# Minibinder mutants against Dehalococcoides sorbitol dehydrogenase

An exposed leucine, projecting from a short helix in a cysteine-rich segment, is the landmark of this site on sorbitol dehydrogenase from Dehalococcoides. Nearby lie loops with accessible backbone groups and a helix that mixes small alanines with charged side chains.

Target sequence: MKAVLLEKPGELRLAEVVTPYCPKGGVLLKVLCGAICGTDVKMFRRGHRDLEYPRILGHEIAAEVVCSGHPDFEAGCRVQVYPGIACGVCPLCLQGRENLCRKVKIIGFNYDGGLAEYMALPPESLPVGLNIIPEHVSDEEASLAEPLASCIHAQSVCRVGDGDRVLVLGAGPLGLLQAMLARHNGAEQVLVAEVLPERVNGAELASPDGVIDLGKTSLKQGVFDQTGGAGVDVILIASSGVEVGELPFILSPGGRINFFSGLPKDRSELIIDANAVHYQELVINGSYGSTAADNAEALRLIGKGIIPVKRLISRITGISDIEAAFLGVERLDGLKTVIKFHK

Starting minibinder, 94 residues: MSEEEVARRLLEIARKYARKVARGEATTRESYRFKYYLNVFVRHFGEEKVEELIRVLKKIFGKSRGNPFVFNDAVEVEFEKVEGGYRLRIKLFN

This is the structural model for those sequences.
Amino acid sequence: MKAVLLEKPGELRLAEVVTPYCPKGGVLLKVLCGAICGTDVKMFRRGHRDLEYPRILGHEIAAEVVCSGHPDFEAGCRVQVYPGIACGVCPLCLQGRENLCRKVKIIGFNYDGGLAEYMALPPESLPVGLNIIPEHVSDEEASLAEPLASCIHAQSVCRVGDGDRVLVLGAGPLGLLQAMLARHNGAEQVLVAEVLPERVNGAELASPDGVIDLGKTSLKQGVFDQTGGAGVDVILIASSGVEVGELPFILSPGGRINFFSGLPKDRSELIIDANAVHYQELVINGSYGSTAADNAEALRLIGKGIIPVKRLISRITGISDIEAAFLGVERLDGLKTVIKFHK
Amino acid sequence: MSEEEVARRLLEIARKYARKVARGEATTRESYRFKYYLNVFVRHFGEEKVEELIRVLKKIFGKSRGNPFVFNDAVEVEFEKVEGGYRLRIKLFN
């Protein structure tokens, strides 16, 4: 089969590899499409702490069951893939934090992913590692359930809810998903900040209450202008290169900052005014990946048309174009790129 | 933790979510959590412990509706006896 193989750090290629067998009690999936994440490009260029080589990449997958040892899944059904394979019984799993399980396998990181014609799932991921795609939901839409699930997880961790003024930093695919989701979660005001002119213009796809063009104003000034001087209750960091030191000063009392995106290794150390945090009772947290429940909820929101993820698909292309697709994602060209593996 | 302690904690978690679903108080995400923990329980434990889980679920619904169990028209749960344990099927209605 054809697969997107990361052989060694920096050595990505479209390779011919052995097609996996259907595991006993598991499934063999025919991949219908896979979306490319900025994290896939980062893994290609710089690696990742959970990445193991050689690796077939891809964790944003819609597929068709070819062979199943599990009664819940018949051959021919379409499924969305939850990339986490946790033990289920450690203290973290029992707390509903299976995304942080110390034994977790992550599809496309330390378990072969779905940027390939076929992929296999072990019995340990079933049944909750697969969600049946509603008949009216396209393969491309379903592949965006995983990135939406990560946004659901982040907003659950930082408690986005009714009456919140929410600032999203970055108008890329994940930033726009965060903005759409924040409105669904009851945010009173949703602001998107971006520096790239094309993405500033594209931010209206998420129907925000305001867009802060960082090419024309400072973040602080833009936030205070849009909030009448009140500031925001939640900041969702969906971009790299953010100056974190100013963020406490644009939060209202009890405000929350969520680190949603990994930072470059040379900029992962942060300087924050401890008095701003103390006197305002601020909360700073992170979120990593998603849970099985987050993926099921993401697909439900897509299926009901509540989160119109189709708006974020800027390119649909074939596996033969994988190098161009990775370069386009790296250059921030458009929004979401989806790879079709068959047809 | 021992297997007995894990089973007890999972049973406690399943009971808490089942009560929320039965009372119509569960969010959709909490209903998916109920599905998740029931599957974890059935995957890790044999016939005796799963039969204890079934007895707990029957008590929360007041009486068995046979197989499957229907939780407040929101969740349907079916336990099928198989060699060495049980197979679980869950259907969410939304």
């Amino acid at each position: 089969m054809k697969a997107v193989l990361l052989e060694k750090p920096g050595e990505l290629r479209l390779a011919e590899v052995v097609t996996p067998y259907c595991p006993k009690g598991g499934v063999l999936l025919k991949v219908l499409c896979g979306a490319i994440c900025g994290t896939d490009v980062k893994m290609f260029r710089r690696g990742h702490r959970d990445l193991e080589y050689p690796r077939i990449l891809g964790h944003e997958i819609a597929a068709e069951v070819v062979c199943s040892g599990h009664p819940d899944f018949e051959a021919g059904c379409r499924v969305q893939v939850y990339p986490g394979i946790a033990c289920g019984v450690c203290p973290l799993c029992l707390q509903g934090r299976e995304n942080l399980c110390r034994k977790v396998k992550i599809i496309g990181f330390n378990y072969d992913g779905g940027l390939a014609e076929y992929m296999a799932l072990p019995p340990e991921s079933l049944p909750v590692g697969l969600n049946i795609i509603p008949e009216h939901v396209s393969d491309e839409e379903a592949s965006l359930a995983e990135p939406l699930a990560s946004c659901i997880h982040a907003q659950s961790v930082c408690r986005v809810g009714d009456g919140d003024r929410v600032l999203v930093l970055g108008a890329g695919p994940l930033g726009l998903l965060q903005a759409m989701l924040a409105r669904h979660n009851g945010a009173e005001q949703v602001l998107v900040a971006e520096v790239l002119p094309e993405r500033v213009n594209g931010a209206e796809l998420a129907s925000p209450d305001g867009v802060i063009d960082l090419g024309k104003t400072s973040l602080k000034q833009g936030v205070f202008d849009q909030t009448g001087g009140a500031g925001v209750d939640v900041i969702l960091i969906a971009s790299s290169g953010v100056e974190v030191g100013e963020l406490p000063f644009i939060l209202s009392p009890g405000g929350r900052i969520n680190f949603f995106s990994g930072l470059p290794k040379d900029r992962s150390e942060l300087i924050i005014d401890a008095n701003a945090v103390h006197y305002q009772e601020l909360v700073i947290n992170g979120s990593y990946g998603s849970t099985a429940a987050d993926n099921a909820e993401a697909l439900r929101l897509i299926g009901k048309g509540i989160i119109p993820v189709k708006r974020l698909i800027s390119r649909i292309t074939g596996i033969s174009d994988i190098e161009a697709a990775f370069l386009g994602v790296e250059r921030l060209d458009g929004l979401k790129t989806v790879i079709k593996f068959h047809k | 933790m021992s297997e007995e302690e894990v089973a007890r904690r999972l049973l406690e978690i399943a009971r808490k979510y089942a009560r929320k679903v039965a009372r119509g108080e569960a969010t959709t995400r909490e209903s998916y959590r109920f599905k998740y923990y029931l599957n974890v329980f059935v995957r890790h434990f044999g016939e005796e412990k799963v039969e204890e889980l079934i007895r707990v679920l029957k008590k929360i619904f007041g009486k068995s509706r046979g197989n499957p169990f229907v939780f407040n028209d929101a969740v349907e749960v079916e336990f099928e006896k198989v060699e060495g344990g049980y197979r679980l099927r869950i259907k969410l209605f939304n």

The binder gathers Met1 and the first-helix residues Arg9, Leu10 and Ile13 around that leucine, target Leu94. Its second helix, with contacts running from Thr28 to His44, lies across most of the remaining site. All structures here are computed, and every gain or loss in binding is a prediction that no experiment has checked.

## 1. L92V

L92V brings a large predicted loss relative to the starting design. Binder Leu92 sits in the fourth strand and makes no lasting contact with the target, yet with the shorter, β-branched valine the binder cannot be placed reliably. The contacts do not explain this result, and the starting design remains the running best.

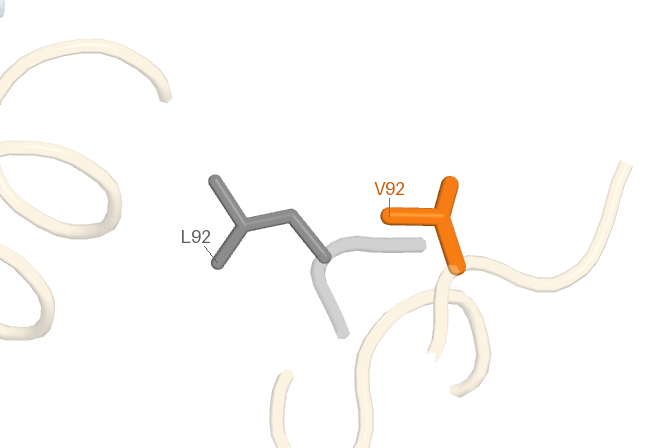
The L92V site, with the old side chain gray and the new one orange; target residues, blue in close-ups, are too distant to appear. Only one of the repeated predictions is pictured each time, with dashes for its possible hydrogen bonds; the discussion ignores those that don't recur across predictions.

## 2. Y32R and R33F

With Y32R and R33F together in the second helix, the modelled interface deteriorates sharply. In the running best, binder Tyr32 lies against target Ala293, Ala296 and Glu297, while binder Arg33 touches Gly96 and Ala293 and forms a salt bridge with Glu98. The mutant has no dependable docking geometry. Putting a charge over the alanines could be costly, as could removing the partner of Glu98, but the two effects cannot be separated here. Neither mutation is kept.

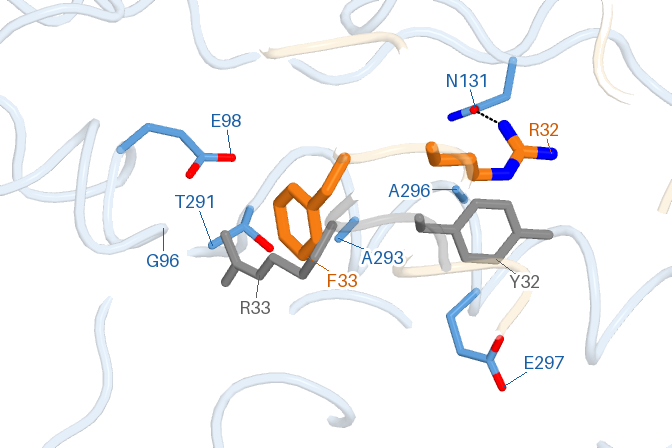
Y32R and R33F among target residues including Gly96, Glu98, Ala293, Ala296 and Glu297.

## 3. R43K

R43K leaves predicted binding essentially unchanged. Binder Arg43, late in the second helix, donates a hydrogen bond to the backbone of target Glu124, and lysine makes the same bond. Either long, positively charged donor appears able to serve here. The running best retains arginine.

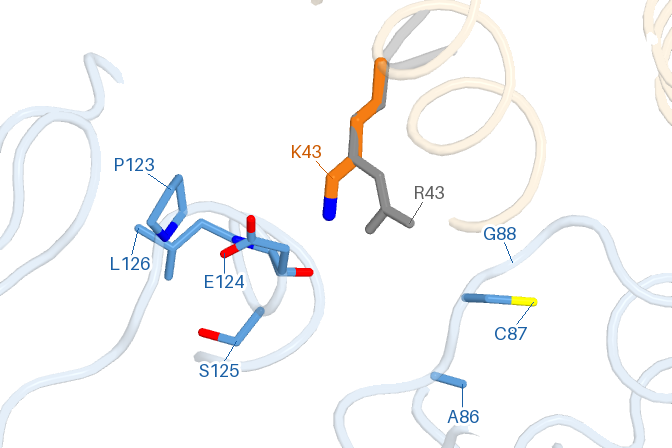
R43K near target Ala86 to Gly88 and Pro123 to Leu126.

## 4. R29I and R33K

A large predicted loss follows when R29I is paired with R33K. Binder Arg29, early in the second helix, normally rests against target Ala293 and pairs with Asp294, one turn from the salt bridge between binder Arg33 and target Glu98. The mutant's placement is too uncertain to describe new contacts. Isoleucine cannot form a salt bridge, and lysine keeps the charge with less reach and fewer hydrogen-bond donors. Either change might contribute, and both are dropped.

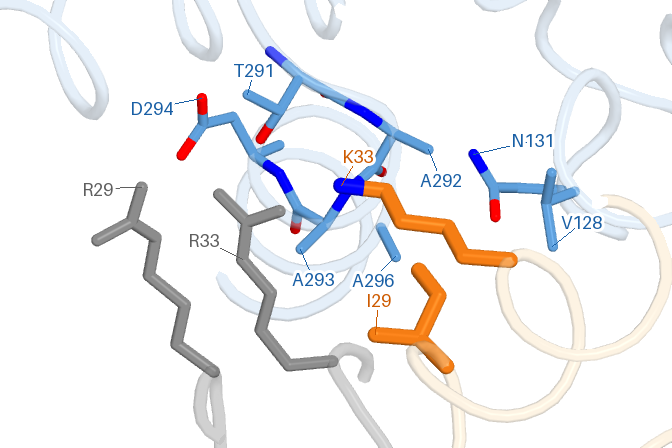
R29I and R33K with target residues including Val128, Ala292, Ala293 and Asp294.

## 5. N39S

The modelled interface holds level with N39S. Binder Asn39 in the second helix touches target Pro127, as does the smaller serine, and binder Lys35 now reaches that proline too. This suggests that the contact does not depend on the amide group. Asparagine stays in the running best.

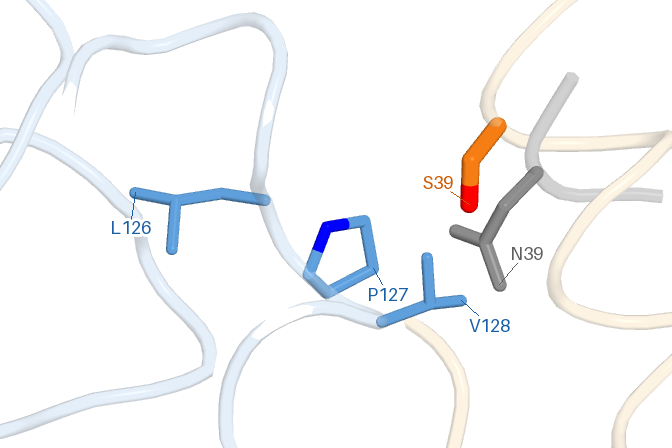
N39S beside target Leu126, Pro127 and Val128.

## 6. Y36S

Y36S gives a predicted loss. From the middle of the second helix, binder Tyr36 spans target Glu98, Val128 and Ala292, which belong to separate stretches of the chain. With serine there, the model settles on no trustworthy arrangement of the complex. A small hydroxyl side chain probably cannot fill the space that the ring covers, and tyrosine is retained.

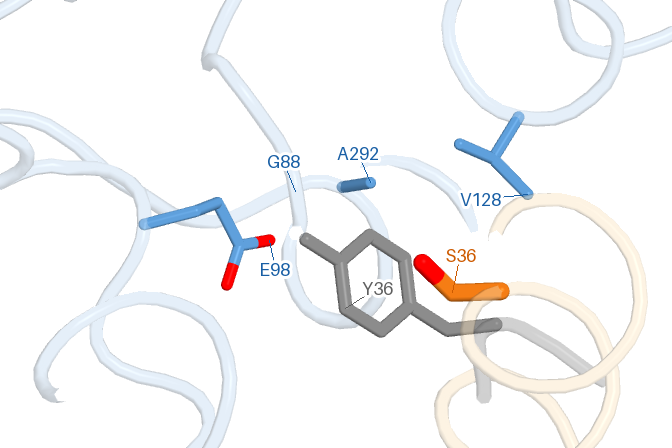
Y36S with target Gly88, Glu98, Val128 and Ala292.

## 7. R33L

R33L on its own makes the modelled interface deteriorate severely. Leucine cannot reproduce the salt bridge from binder Arg33 to target Glu98, and the binder's position becomes uncertain. The likely reason is that a purely hydrophobic side chain suits neither the glutamate nor the polar backbone around target Gly96. Changing position 33 alone is thus enough for a large predicted loss, although that does not clear the other mutations in the earlier pairs. Arginine stays.

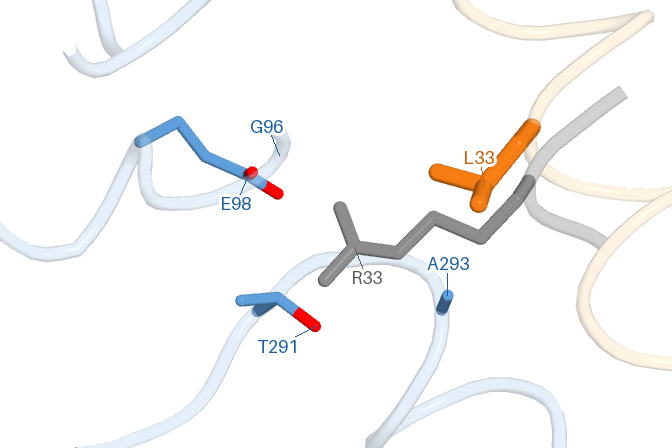
R33L amid target Gly96, Glu98, Thr291 and Ala293.

## 8. R33I

R33I also produces a predicted loss, though a less severe one. Binder Ile33 only grazes target Ala293, and arginine's contacts with Gly96 and Glu98 are gone. This supports the inference that the position needs both length and a charged tip. The contacts do not show why isoleucine fares less badly than leucine. The starting design is still the running best.

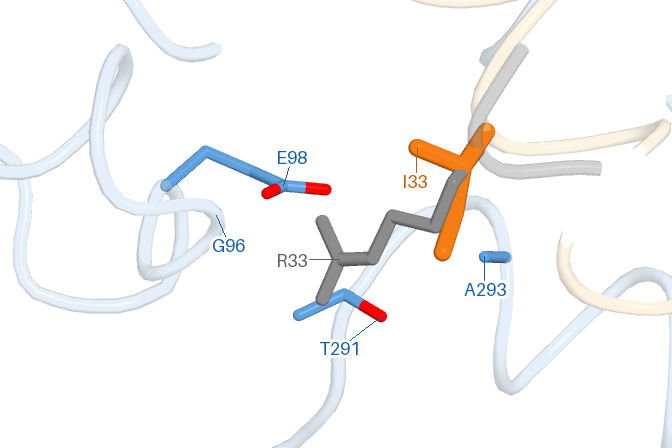
R33I and the surrounding target residues Gly96, Glu98, Thr291 and Ala293.

## 9. F61P

With F61P, the modelled interface improves. Position 61 lies in a binder loop, where neither phenylalanine nor proline consistently meets the target, so the contacts offer no explanation. Proline restricts the backbone and might help set the loop's shape, but that is conjecture. F61P is carried forward in the new running best.

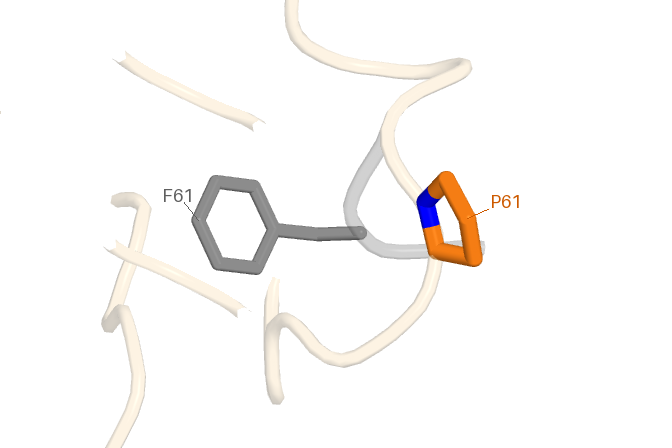
F61P in a binder loop, with no target residue near enough to draw.

## 10. R29T

Adding R29T makes no appreciable difference to predicted binding. The salt bridge from binder Arg29 to target Asp294 gives way to glancing contacts between threonine and Ala293, Asp294 and Glu297. That ion pair therefore seems dispensable, perhaps because water can satisfy the aspartate instead. In hindsight this casts suspicion on R33K in the fourth mutant, though isoleucine at 29 need not behave like threonine. The running best keeps Arg29.

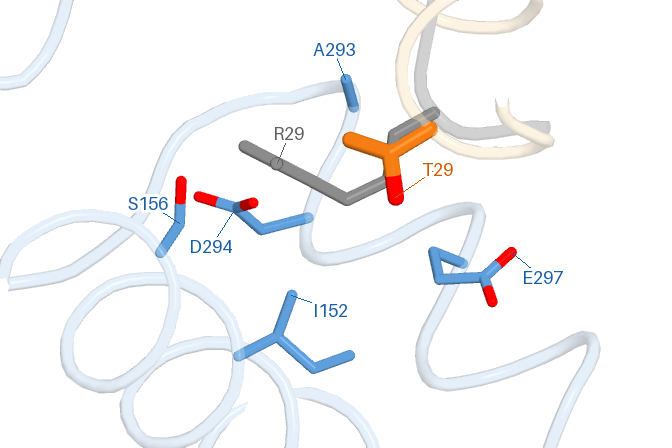
R29T facing target Ile152, Ser156, Ala293, Asp294 and Glu297.

## 11. Y32W and R43G

Combining Y32W with R43G causes a large predicted loss. Binder Trp32 still covers target Ala293 and Ala296 but lacks tyrosine's contact with Glu297. Binder Arg43 leans against target Glu124 in the running best, and glycine gives up that contact. Next door, binder His44 loses its hydrogen bond to the backbone of target Cys87. Glycine may loosen this end of the helix, or the larger ring may shift the helix on the target. Neither mutation is tested alone, and neither is kept.

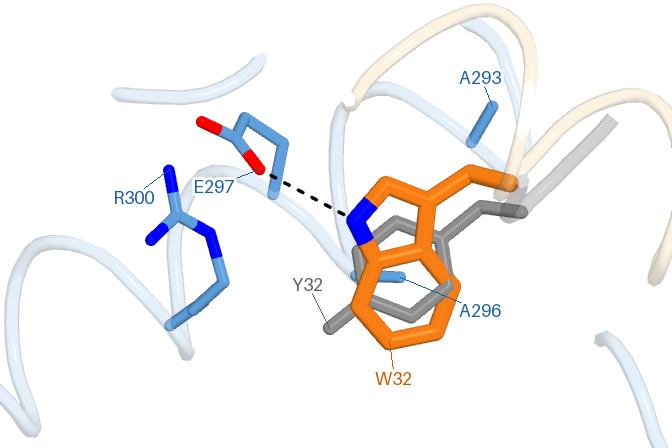
Y32W against target Ala293, Ala296, Glu297 and Arg300.

## 12. T27S and P68Y

T27S and P68Y jointly yield a predicted gain. Binder position 27 is in the loop just before the second helix, and position 68 is in the second strand. Neither engages the target persistently before or after, so any effect is presumably indirect. Serine can cap the start of a helix, as can threonine, and replacing proline restores a backbone NH that a strand can use for pairing. The credit cannot be divided, and both join F61P in the running best.

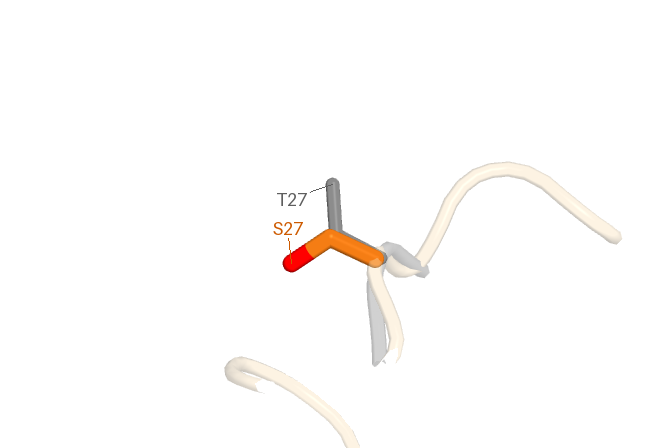
The T27S site, with no target residue within drawing distance.

## 13. L92V

L92V, now made alongside T27S, F61P and P68Y, improves the modelled interface. Binder Val92, like leucine, has no regular contact with the target. Elsewhere, binder Arg33 picks up its contact with target Gly96 and its salt bridge to Glu98, both seen in the starting model but not steady in the running best. Valine favors strands and may adjust how the fold supports the second helix. Since the same mutation gives a large predicted loss in the starting design, its effect appears to depend on the surrounding sequence. This time it is carried forward.

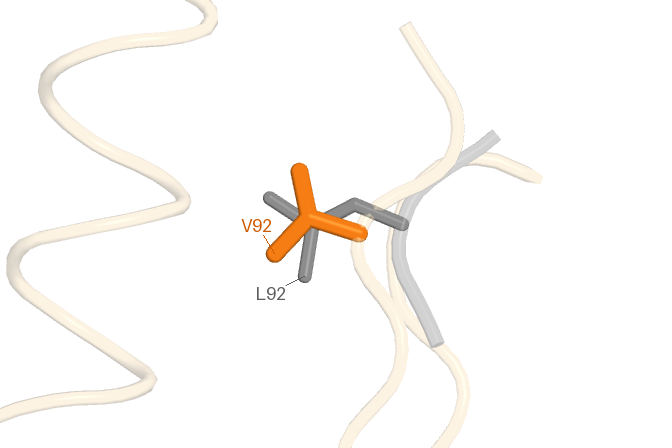
L92V in the binder's fourth strand, with no target residue close enough to show.

## 14. T28P

Predicted binding neither rises nor falls appreciably with T28P. Both threonine and proline at binder position 28 touch target Arg300, which binder Tyr32 now also meets. Proline is probably tolerated because this is the start of the helix, where its missing backbone NH costs little. Threonine is retained.

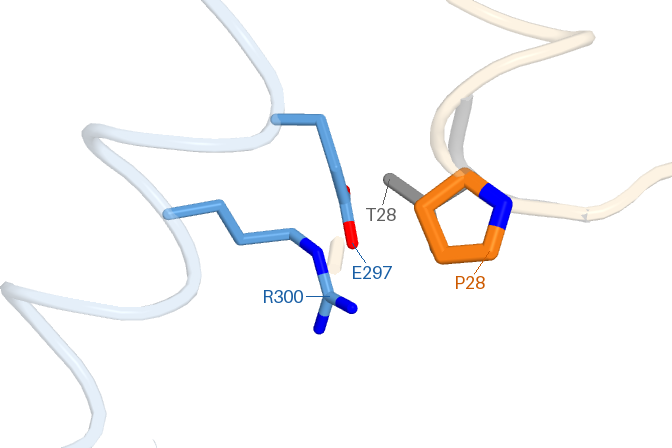
T28P next to target Glu297 and Arg300.

## 15. Y32F

Y32F leaves the modelled interface on a par with the running best. Binder Phe32 covers target Ala293, Ala296 and Glu297 just as tyrosine does, implying that the ring supplies the contact and the hydroxyl adds little. The mutation is not adopted.

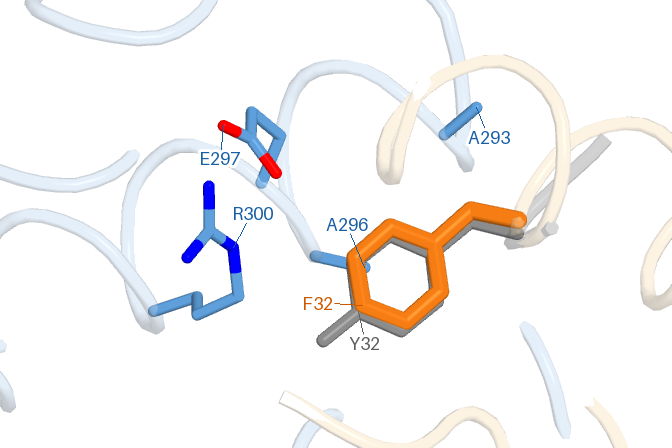
Y32F alongside target Ala293, Ala296, Glu297 and Arg300.

## The overall best design and what the target favors

The best design of the series carries T27S, F61P, P68Y and L92V. It shows a large predicted gain over the start, and its interface is modelled with confidence.

Final sequence: MSEEEVARRLLEIARKYARKVARGEASTRESYRFKYYLNVFVRHFGEEKVEELIRVLKKIPGKSRGNYFVFNDAVEVEFEKVEGGYRLRIKVFN

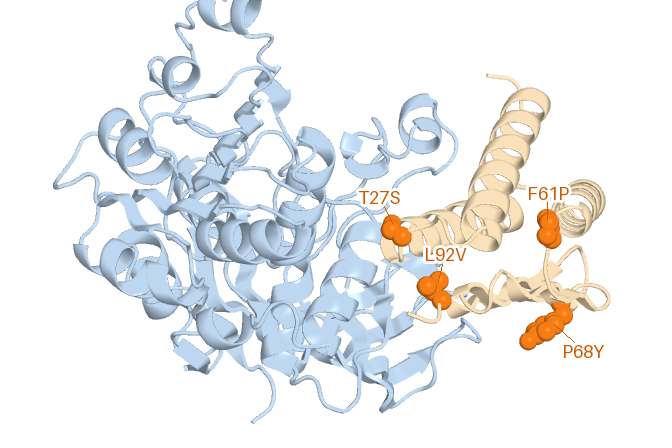
The whole final complex, with the target pale blue, the binder pale orange and the side chains changed by T27S, F61P, P68Y and L92V as orange spheres.

The predictions favor a binder whose second helix presents arginine at 33 to target Glu98 and the Gly96 backbone, flanked by aromatic rings. Tyrosine at 36 spans target Glu98, Val128 and Ala292, and either tyrosine or phenylalanine at 32 covers Ala293 and Ala296. The binder's cluster around target Leu94 and the hydrogen bonds from its Tyr37 and His44 to the target backbone appear in both the starting and final models, but no mutant tests them directly.

Other binder positions are more permissive, accepting proline at 28, threonine at 29, serine at 39 or lysine at 43 without predicted benefit. The models disfavor hydrophobic residues at 33, serine at 36, and the pairs Y32R with R33F, R29I with R33K, and Y32W with R43G. Every predicted gain comes from outside the contact surface, so the predictions favor preserving the central arginine and its aromatic neighbors while varying the supporting loops and strands, with each mutation judged in the sequence that will carry it.